# Side-chain chemistry at an exonuclease interface

A binder at this site on the *Pelagibaculum spongiae* exonuclease must accommodate opposing kinds of chemistry. Acidic side chains cluster near exposed nonpolar ones, with arginines and lysines around them. Covering the nonpolar surface therefore risks stripping water from charges that then need another partner.

Target sequence: MALRLLLIDLECTCCDMQSIPRESMEMIEIGAVVGELSESQFKTIDICQLYIQPEDYPQLTAFCTELTGISQLQVDAAEKLPAVLLEFAKWLDEVRPQAWGSWGKFDLRHFTFEVESKRLENPLINLQHFNIKQLFSRIHKHRVGLARAVMMSKLEFVGRHHSGVDDARNIANILAHDLKLRQAVLKRAV

Starting minibinder, with 65 residues and three helices: MSDYDDDFDNDVVDHMAQKLDKLYFQAVDDGNSERARLAERLLELLPAGNAEGFARVFERYMELQ

Here is the predicted structure of the unmutated complex.
């Protein structure tokens, strides 16, 4: 059994506890990896990295740049979310994932929230979502962030000054290493 | 009301903690133990909701580049 699985990590305008309301957080990068998932492997097919110019808080804070590795120059040069979503949807039509996953629920909830609040079409709406962090924690009995999960799996962390695409690649590497995690995803695929 | 149902702020805190954890490991990999310690302090301060304390530690963190 094989599943074409899309892995996404979002980077957003950062909220230091109180400076940007949660409802005002904006995606500034979509990092995506698509691959074929089976019990024997996860094999990467393609990668997509899209920067997005934020509209409500167009000036990144130093905190945001440090946390995400994304510069003001990168977001200033990028298209705004409506155009980026059209480009992302075009790529999705090319790679045709059957489902998607992320490390935790934030990426699902925020993508849905921002896209809906801006009255845009959600290109992920019909894809089943996997909270891979949750599956990992159930198998290994620990709730850990992505960096710690990479370390627990005895893998080298991809990316030094990354981008969401590097985080998506780290999730792919964990899936490639961890048979029980691959089985847990495949077992739940509809 | 449980945190699962009403607290979107926990998802944001978890997201930020995940990114700060990355900064911690980058500092460890660089051999910059003081920067790693400050990143760990940021992780501790994040759920406490102390914005002023967080900003002070972050400012020090940035000075050590």
């Amino acid at each position: 059994m094989a599943l074409r699985l899309l892995l996404i990590d979002l980077e957003c305008t950062c909220c230091d506890m109180q400076s940007i309301p949660r409802e005002s957080m904006e995606m500034i990068e979509i990092g995506a990896v698509v691959g074929e998932l089976s019990e024997s492997q996860f094999k990467t097919i393609d990668i997509c990295q899209l920067y997005i110019q934020p509209e409500d808080y167009p000036q990144l804070t130093a905190f945001c740049t440090e946390l995400t590795g994304i510069s003001q120059l990168q977001v200033d040069a990028a298209e705004k979310l409506p155009a980026v979503l059209l480009e992302f949807a075009k790529w999705l039509d090319e790679v045709r994932p059957q489902a998607w996953g992320s490390w935790g629920k934030f990426d699902l909830r925020h993508f849905t929230f921002e896209v809906e609040s801006k009255r845009l079409e959600n290109p992920l709406i019909n894809l089943q979502h996997f909270n891979i962090k949750q599956l990992f924690s159930r198998i290994h009995k620990h709730r850990v962030g992505l960096a710690r999960a990479v370390m627990m799996s005895k893998l080298e962390f991809v990316g030094r000054h990354h981008s969401g695409v590097d985080d998506a690649r780290n999730i792919a590497n964990i899936l490639a290493h961890d048979l029980k995690l691959r089985q847990a995803v495949l077992k739940r695929a509809v | 009301m449980s945190d699962y149902d009403d607290d979107f702020d926990n998802d944001v805190v978890d997201h930020m903690a995940q990114k700060l954890d990355k900064l911690y490991f980058q500092a460890v990999d660089d051999g910059n133990s003081e920067r790693a310690r400050l990143a760990e302090r940021l992780l501790e301060l994040l759920p406490a909701g102390n914005a002023e304390g967080f900003a002070r530690v972050f400012e020090r963190y940035m000075e050590l580049q």

All structures and changes in binding described here came from calculation, and none was measured. Each candidate was built on the baseline, the leading design at that point, and compared with it. Substitutions always refer to the binder. They came in pairs, so their individual effects could only be inferred.

## Helix 1 and the neighboring helices

In Asp14Gly/Asp30Glu, both positions lay on helix 1, where Asp14 grazed target Arg143 and Asp30 formed a salt bridge with target Arg160. Predicted binding was essentially unchanged. Neither new residue kept a lasting contact, suggesting that these interactions were dispensable.

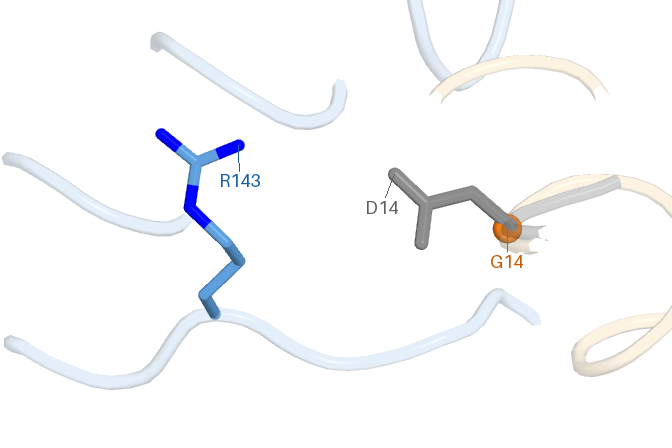
Asp14Gly near target Arg143, with the old side chain in gray, the new residue in orange and target residues in blue. In every panel, a dashed line is a polar contact in that particular model; the description keeps to bonds found in a majority of the models.

Leu46Ile/Phe58Trp altered a helix 2 leucine that brushed target Met17 and a helix 3 ring resting against target Ala62, Phe63 and Glu66. The candidate scored below the baseline. Ile46 behaved like the leucine, but Trp58 lost Ala62, and binder Tyr61 lost its hydrogen bond to Glu66. The larger indole may have fitted poorly.

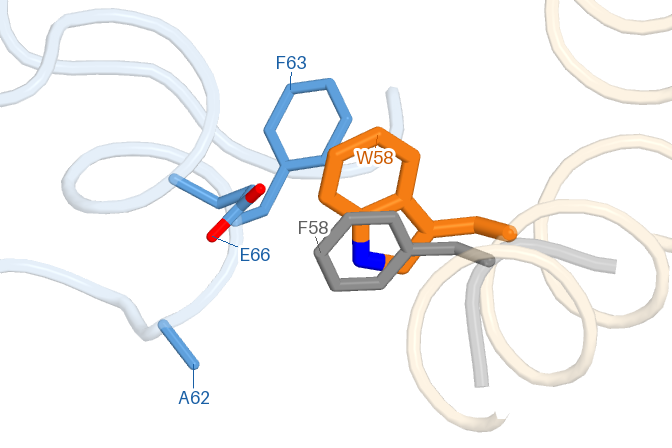
Phe58Trp beside target Ala62, Phe63 and Glu66.

Gln26Glu/Glu40Ser replaced a helix 1 glutamine hydrogen-bonded to the backbone of target Arg160, and a helix 2 glutamate without a regular partner. The calculation showed no clear preference, so the baseline stood. Glu26 lay against Arg160 and hydrogen-bonded to target His162, apparently trading one polar contact for another, while Ser40 stayed unengaged.

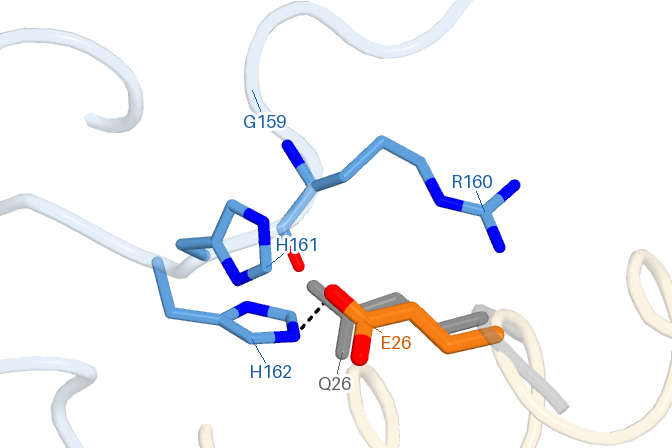
Gln26Glu with the target loop from Gly159 to His162.

Val12Asp/Lys22Gln involved helix 1, where Val12 touched target Arg22, Met25 and Phe106, and Lys22 paired with target Asp167. The combination was predicted to impair binding. Asp12 gained a salt bridge to Arg22 but left both nonpolar partners, and Gln22 offered Asp167 only a neutral hydrogen bond. Either loss could have outweighed the new ion pair.

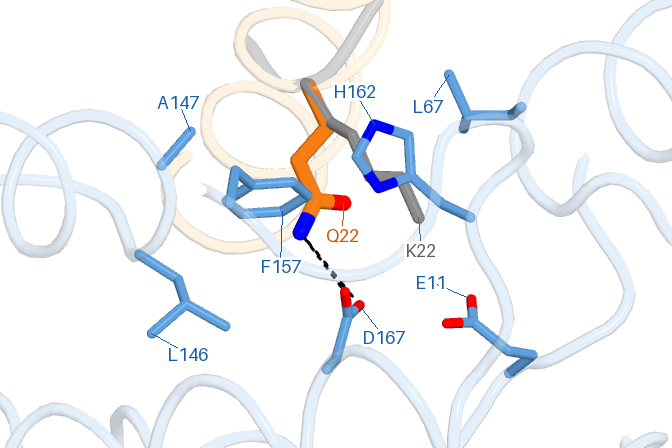
Lys22Gln among target residues including Phe157, His162 and Asp167.

## The N-terminal loop and the middle of helix 1

Tyr4Trp/Gln18Asp changed a loop tyrosine with no persistent contact and a helix 1 glutamine lying against target Trp103 and Leu146. It was predicted to improve binding and became the baseline. Trp4 reached target Arg22, Glu23 and Phe113, and binder Phe8 gained target His110 and Phe113. Asp18 settled by target Gly145 and formed a salt bridge with target Lys133. Added burial, charge pairing or both may have helped.

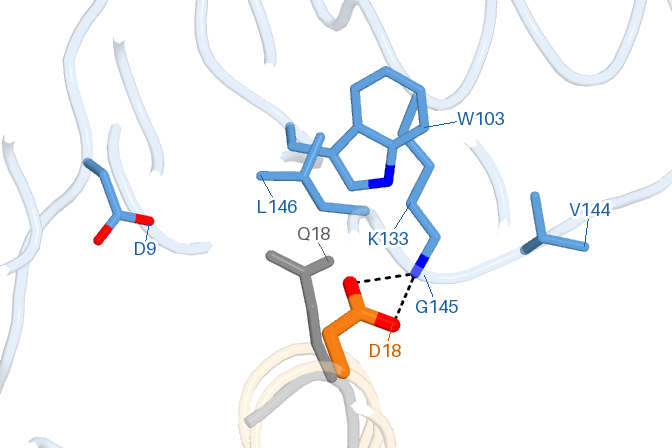
Gln18Asp with target residues including Trp103, Lys133, Gly145 and Leu146.

Asp9Ile/Pro47Tyr removed a loop aspartate paired with target Arg22, along with a helix 2 proline that did not engage the target. The candidate was expected to reduce affinity. Ile9 only skimmed the arginine and Tyr47 found no partner, so nothing evident replaced the salt bridge.

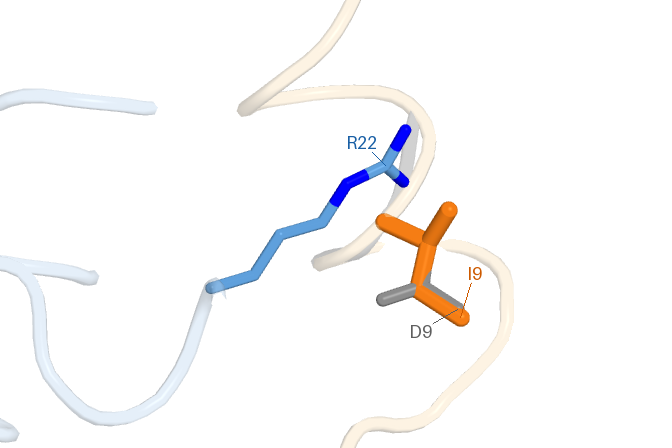
Asp9Ile next to target Arg22.

## Helix 3 and its flanking contacts

Gln26Met/Phe58Tyr revisited the glutamine bonded to the target's Arg160 backbone and the ring on its Ala62, Phe63 and Glu66. The calculation disfavored this pair. Met26 still touched Arg160 but lacked the hydrogen bond. Tyr58 bonded to the Phe63 backbone while losing Ala62 and Glu66, and several helix 1 contacts also lapsed. The hydroxyl may have displaced a well-seated ring.

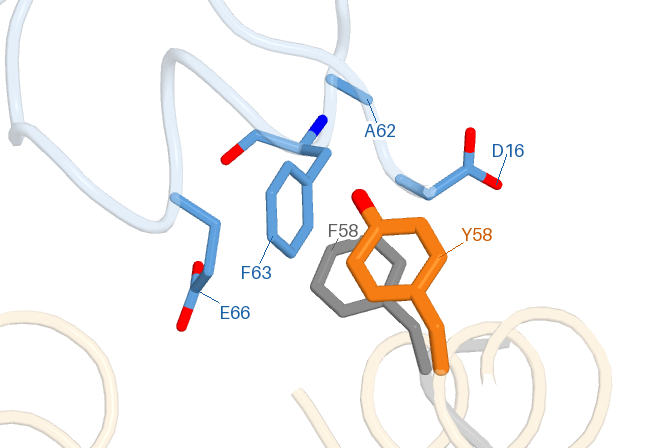
Phe58Tyr with target Asp16, Ala62, Phe63 and Glu66.

Phe58Val/Met62Phe moved the aromatic ring one turn along helix 3, from its seat on target Ala62, Phe63 and Glu66 to a position where methionine touched Glu66. This was predicted to diminish binding. Val58 retained only Phe63, although Phe62 reached all three residues. Covering the same patch from another position was apparently not equivalent.

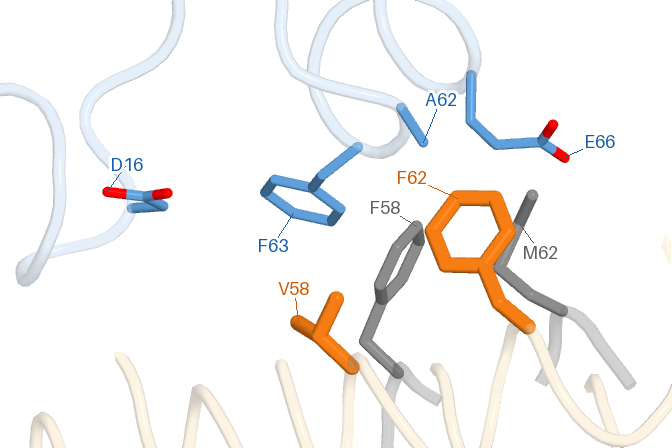
Phe58Val/Met62Phe opposite target Asp16, Ala62, Phe63 and Glu66.

Asp9Trp/Ala51Arg enlarged the loop residue salt-bridged to target Arg22 and a helix 3 alanine touching target Met17. It scored below the baseline. Both new side chains kept those neighbors, but the ion pair disappeared, as did the link from binder Asp5 to target Arg109 and from binder Trp4 to Arg22. As with isoleucine, losing the charge at position 9 was a plausible cost.

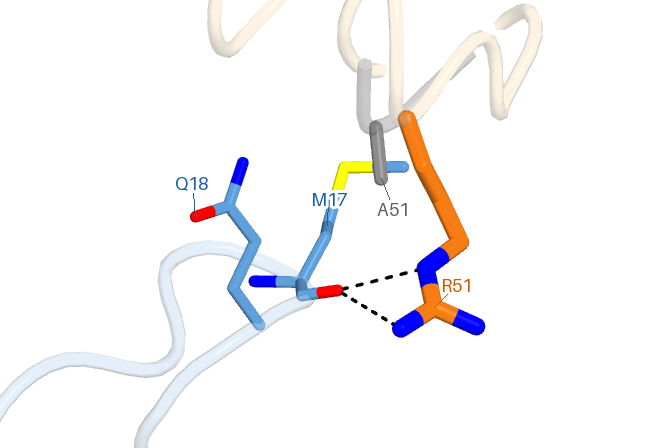
Ala51Arg near target Met17 and Gln18.

## The helical face against target Leu67 and Phe106

Leu20Asp/Ala55Leu replaced a helix 1 leucine in contact with target Leu67 and a helix 3 alanine at the fringe of target Asp16. Binding was predicted to be greatly impaired. Leu55 reached target Gln18, but Asp20 scarcely met Leu67. A carboxylate beside this nonpolar surface probably sacrificed packing and was costly to dehydrate.

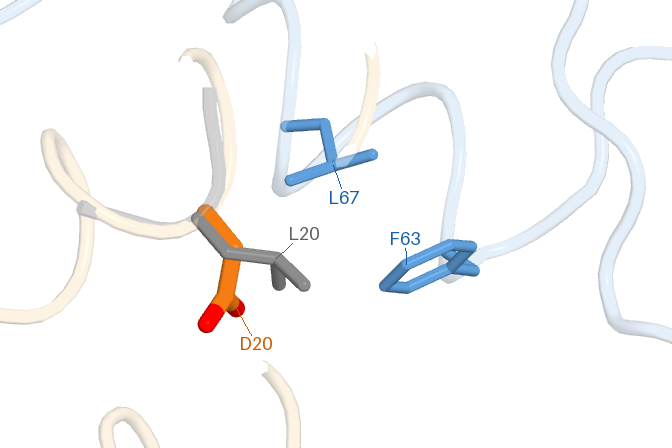
Leu20Asp facing target Phe63 and Leu67.

Asp11Lys/Tyr61Glu changed two charges. On helix 1, Asp11 had lain against target Lys105 and Phe106 and paired with target Arg109, while on helix 3, Tyr61 had hydrogen-bonded to target Glu66. The candidate was expected to reduce affinity sharply. Lys11 placed a positive charge beside Arg109, Glu61 disengaged, and binder Trp4 lost contacts. Lost partners, perhaps compounded by repulsion, offered a likely explanation.

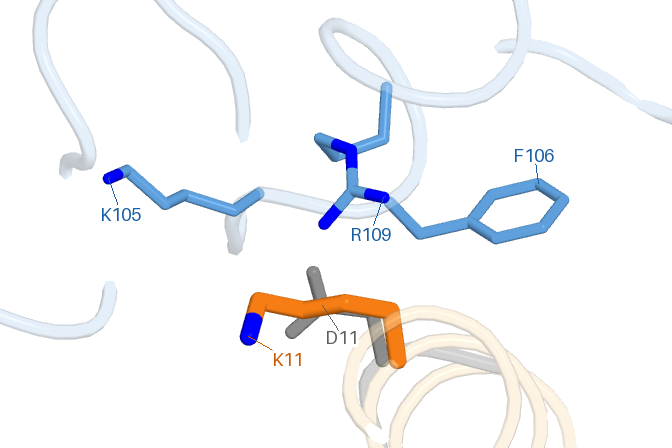
Asp11Lys with target Lys105, Phe106 and Arg109.

Asp11Asn/Tyr61Gly put neutral residues at the same partners of target Arg109 and Glu66. It scored far below the baseline. Asn11 stayed against target Lys105 and Phe106 without a salt bridge, and Gly61 offered no contact. Repulsion was thus unnecessary for a large predicted loss. The missing interactions probably mattered, though glycine could also have loosened helix 3.

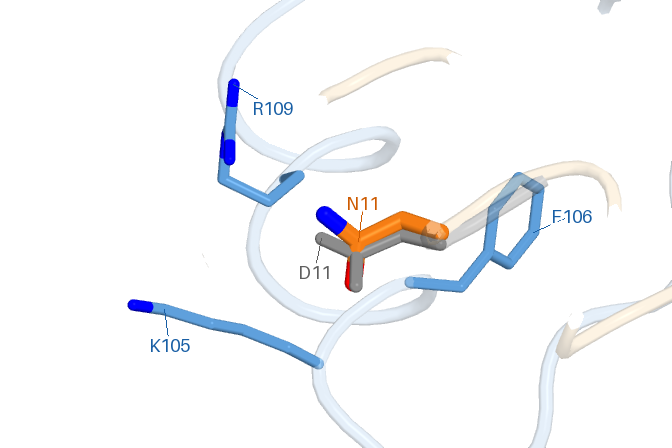
Asp11Asn beside target Lys105, Phe106 and Arg109.

Asp5Glu/Leu23His altered a loop aspartate paired with target Arg109 and a helix 1 leucine against target Glu66 and Leu67. The pair was disfavored by the calculation. His23 kept both neighbors and hydrogen-bonded to their backbone, but Glu5 lost its partner and binder Trp4 and Phe8 shed some contacts. The added bonds apparently did not repay the disturbed loop or the loss of leucine.

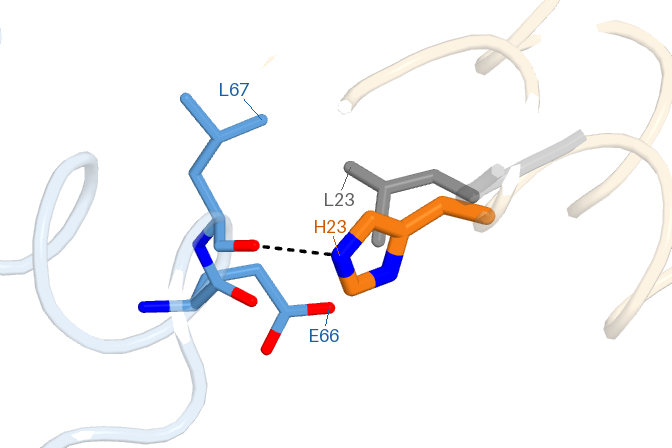
Asp5Glu/Leu23His, showing position 23 against target Glu66 and Leu67.

His15Trp/Asp21Gln changed two helix 1 residues, a histidine touching target Phe106 and an aspartate salt-bridged to target Arg148. It was predicted to boost binding and was carried forward as the baseline. Trp15 contacted target Glu11, Cys12, Cys14, Met25, Leu67 and Phe106, and hydrogen-bonded to the backbone of target Leu10. Gln21 exchanged the salt bridge for a bond to the target's Gly145 backbone. Filling a pocket while satisfying the indole NH seemed the likelier source of the gain, although neither substitution was tested alone.

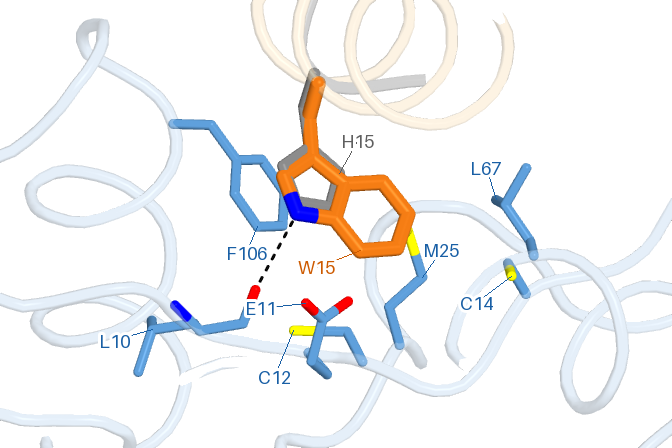
His15Trp amid target Leu10, Glu11, Cys12, Cys14, Met25, Leu67 and Phe106.

Asp5Glu/Leu20Thr combined a loop position, by then without a stable partner, with the leucine against target Leu67. The result was predicted to diminish binding. Glu5 remained unengaged, and Thr20 made only marginal contact with Leu67. Together with the aspartate variant, this suggested that position 20 needed leucine's nonpolar reach.

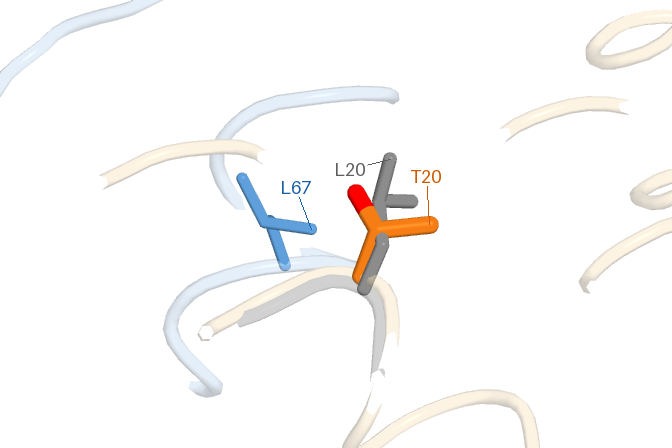
Leu20Thr opposite target Leu67.

## The exposed side of helix 3 and the C-terminus

Glu59Arg/Gln65Lys introduced positive charges on helix 3 and at the terminus, where neither residue then held a consistent target contact. It scored level with the baseline and was not retained. Lys65 formed a salt bridge with target Glu66, while Arg59 remained free. An ion pair at a probably mobile, hydrated chain end may have been worth little.

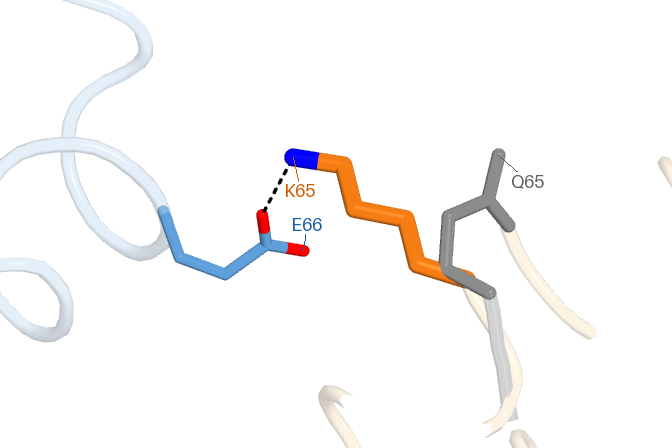
Gln65Lys near target Glu66.

## What the target asks of a binder

The best design carried Tyr4Trp/His15Trp/Gln18Asp/Asp21Gln. It scored above the starting minibinder, and its interface was modelled with confidence.

Final sequence: MSDWDDDFDNDVVDWMADKLQKLYFQAVDDGNSERARLAERLLELLPAGNAEGFARVFERYMELQ

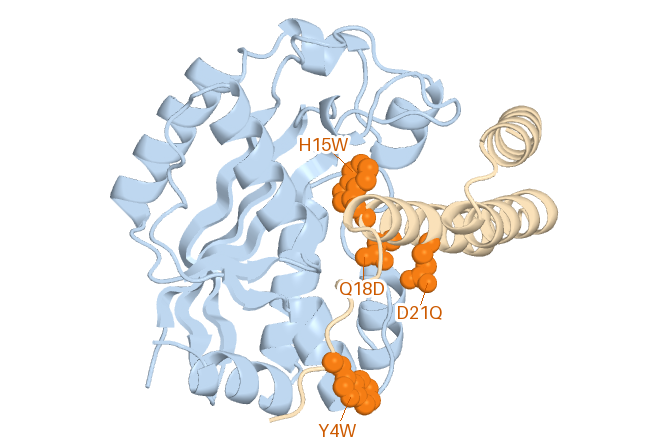
The final complex, with the target in pale blue, the binder in pale orange and side chains that differ from the start as orange spheres.

The predictions favored a nonpolar core on helix 1: tryptophan at binder position 15 in the pocket by target Leu10 and Phe106, valine at 12 against target Met25 and Phe106, and leucines at 20 and 23 against target Leu67. On helix 3, they favored phenylalanine at 58 over target Ala62 and Phe63, and tyrosine at 61 bonded to target Glu66. Binder Trp4 had no steady contact in the final model, leaving its contribution uncertain.

Around this core, the favored designs matched the target's charges. Binder Asp11 paired with target Arg109, Asp18 with target Lys133, and Lys22 with target Asp167. Binder Lys19, which was never varied, met target Asp9, Glu11 and Asp167. Neutral glutamine served at binder position 21, and positions 14, 26, 30 and 65 tolerated some change.

Within the limits of paired substitutions, the predictions argued against short polar residues at binder positions 12 and 20, resizing or hydroxylating the ring at 58, and removing the charges at 9, 11 or 22 or the tyrosine at 61. A new salt bridge or hydrogen bond was no assurance of better predicted binding, especially where it came at the expense of nonpolar packing.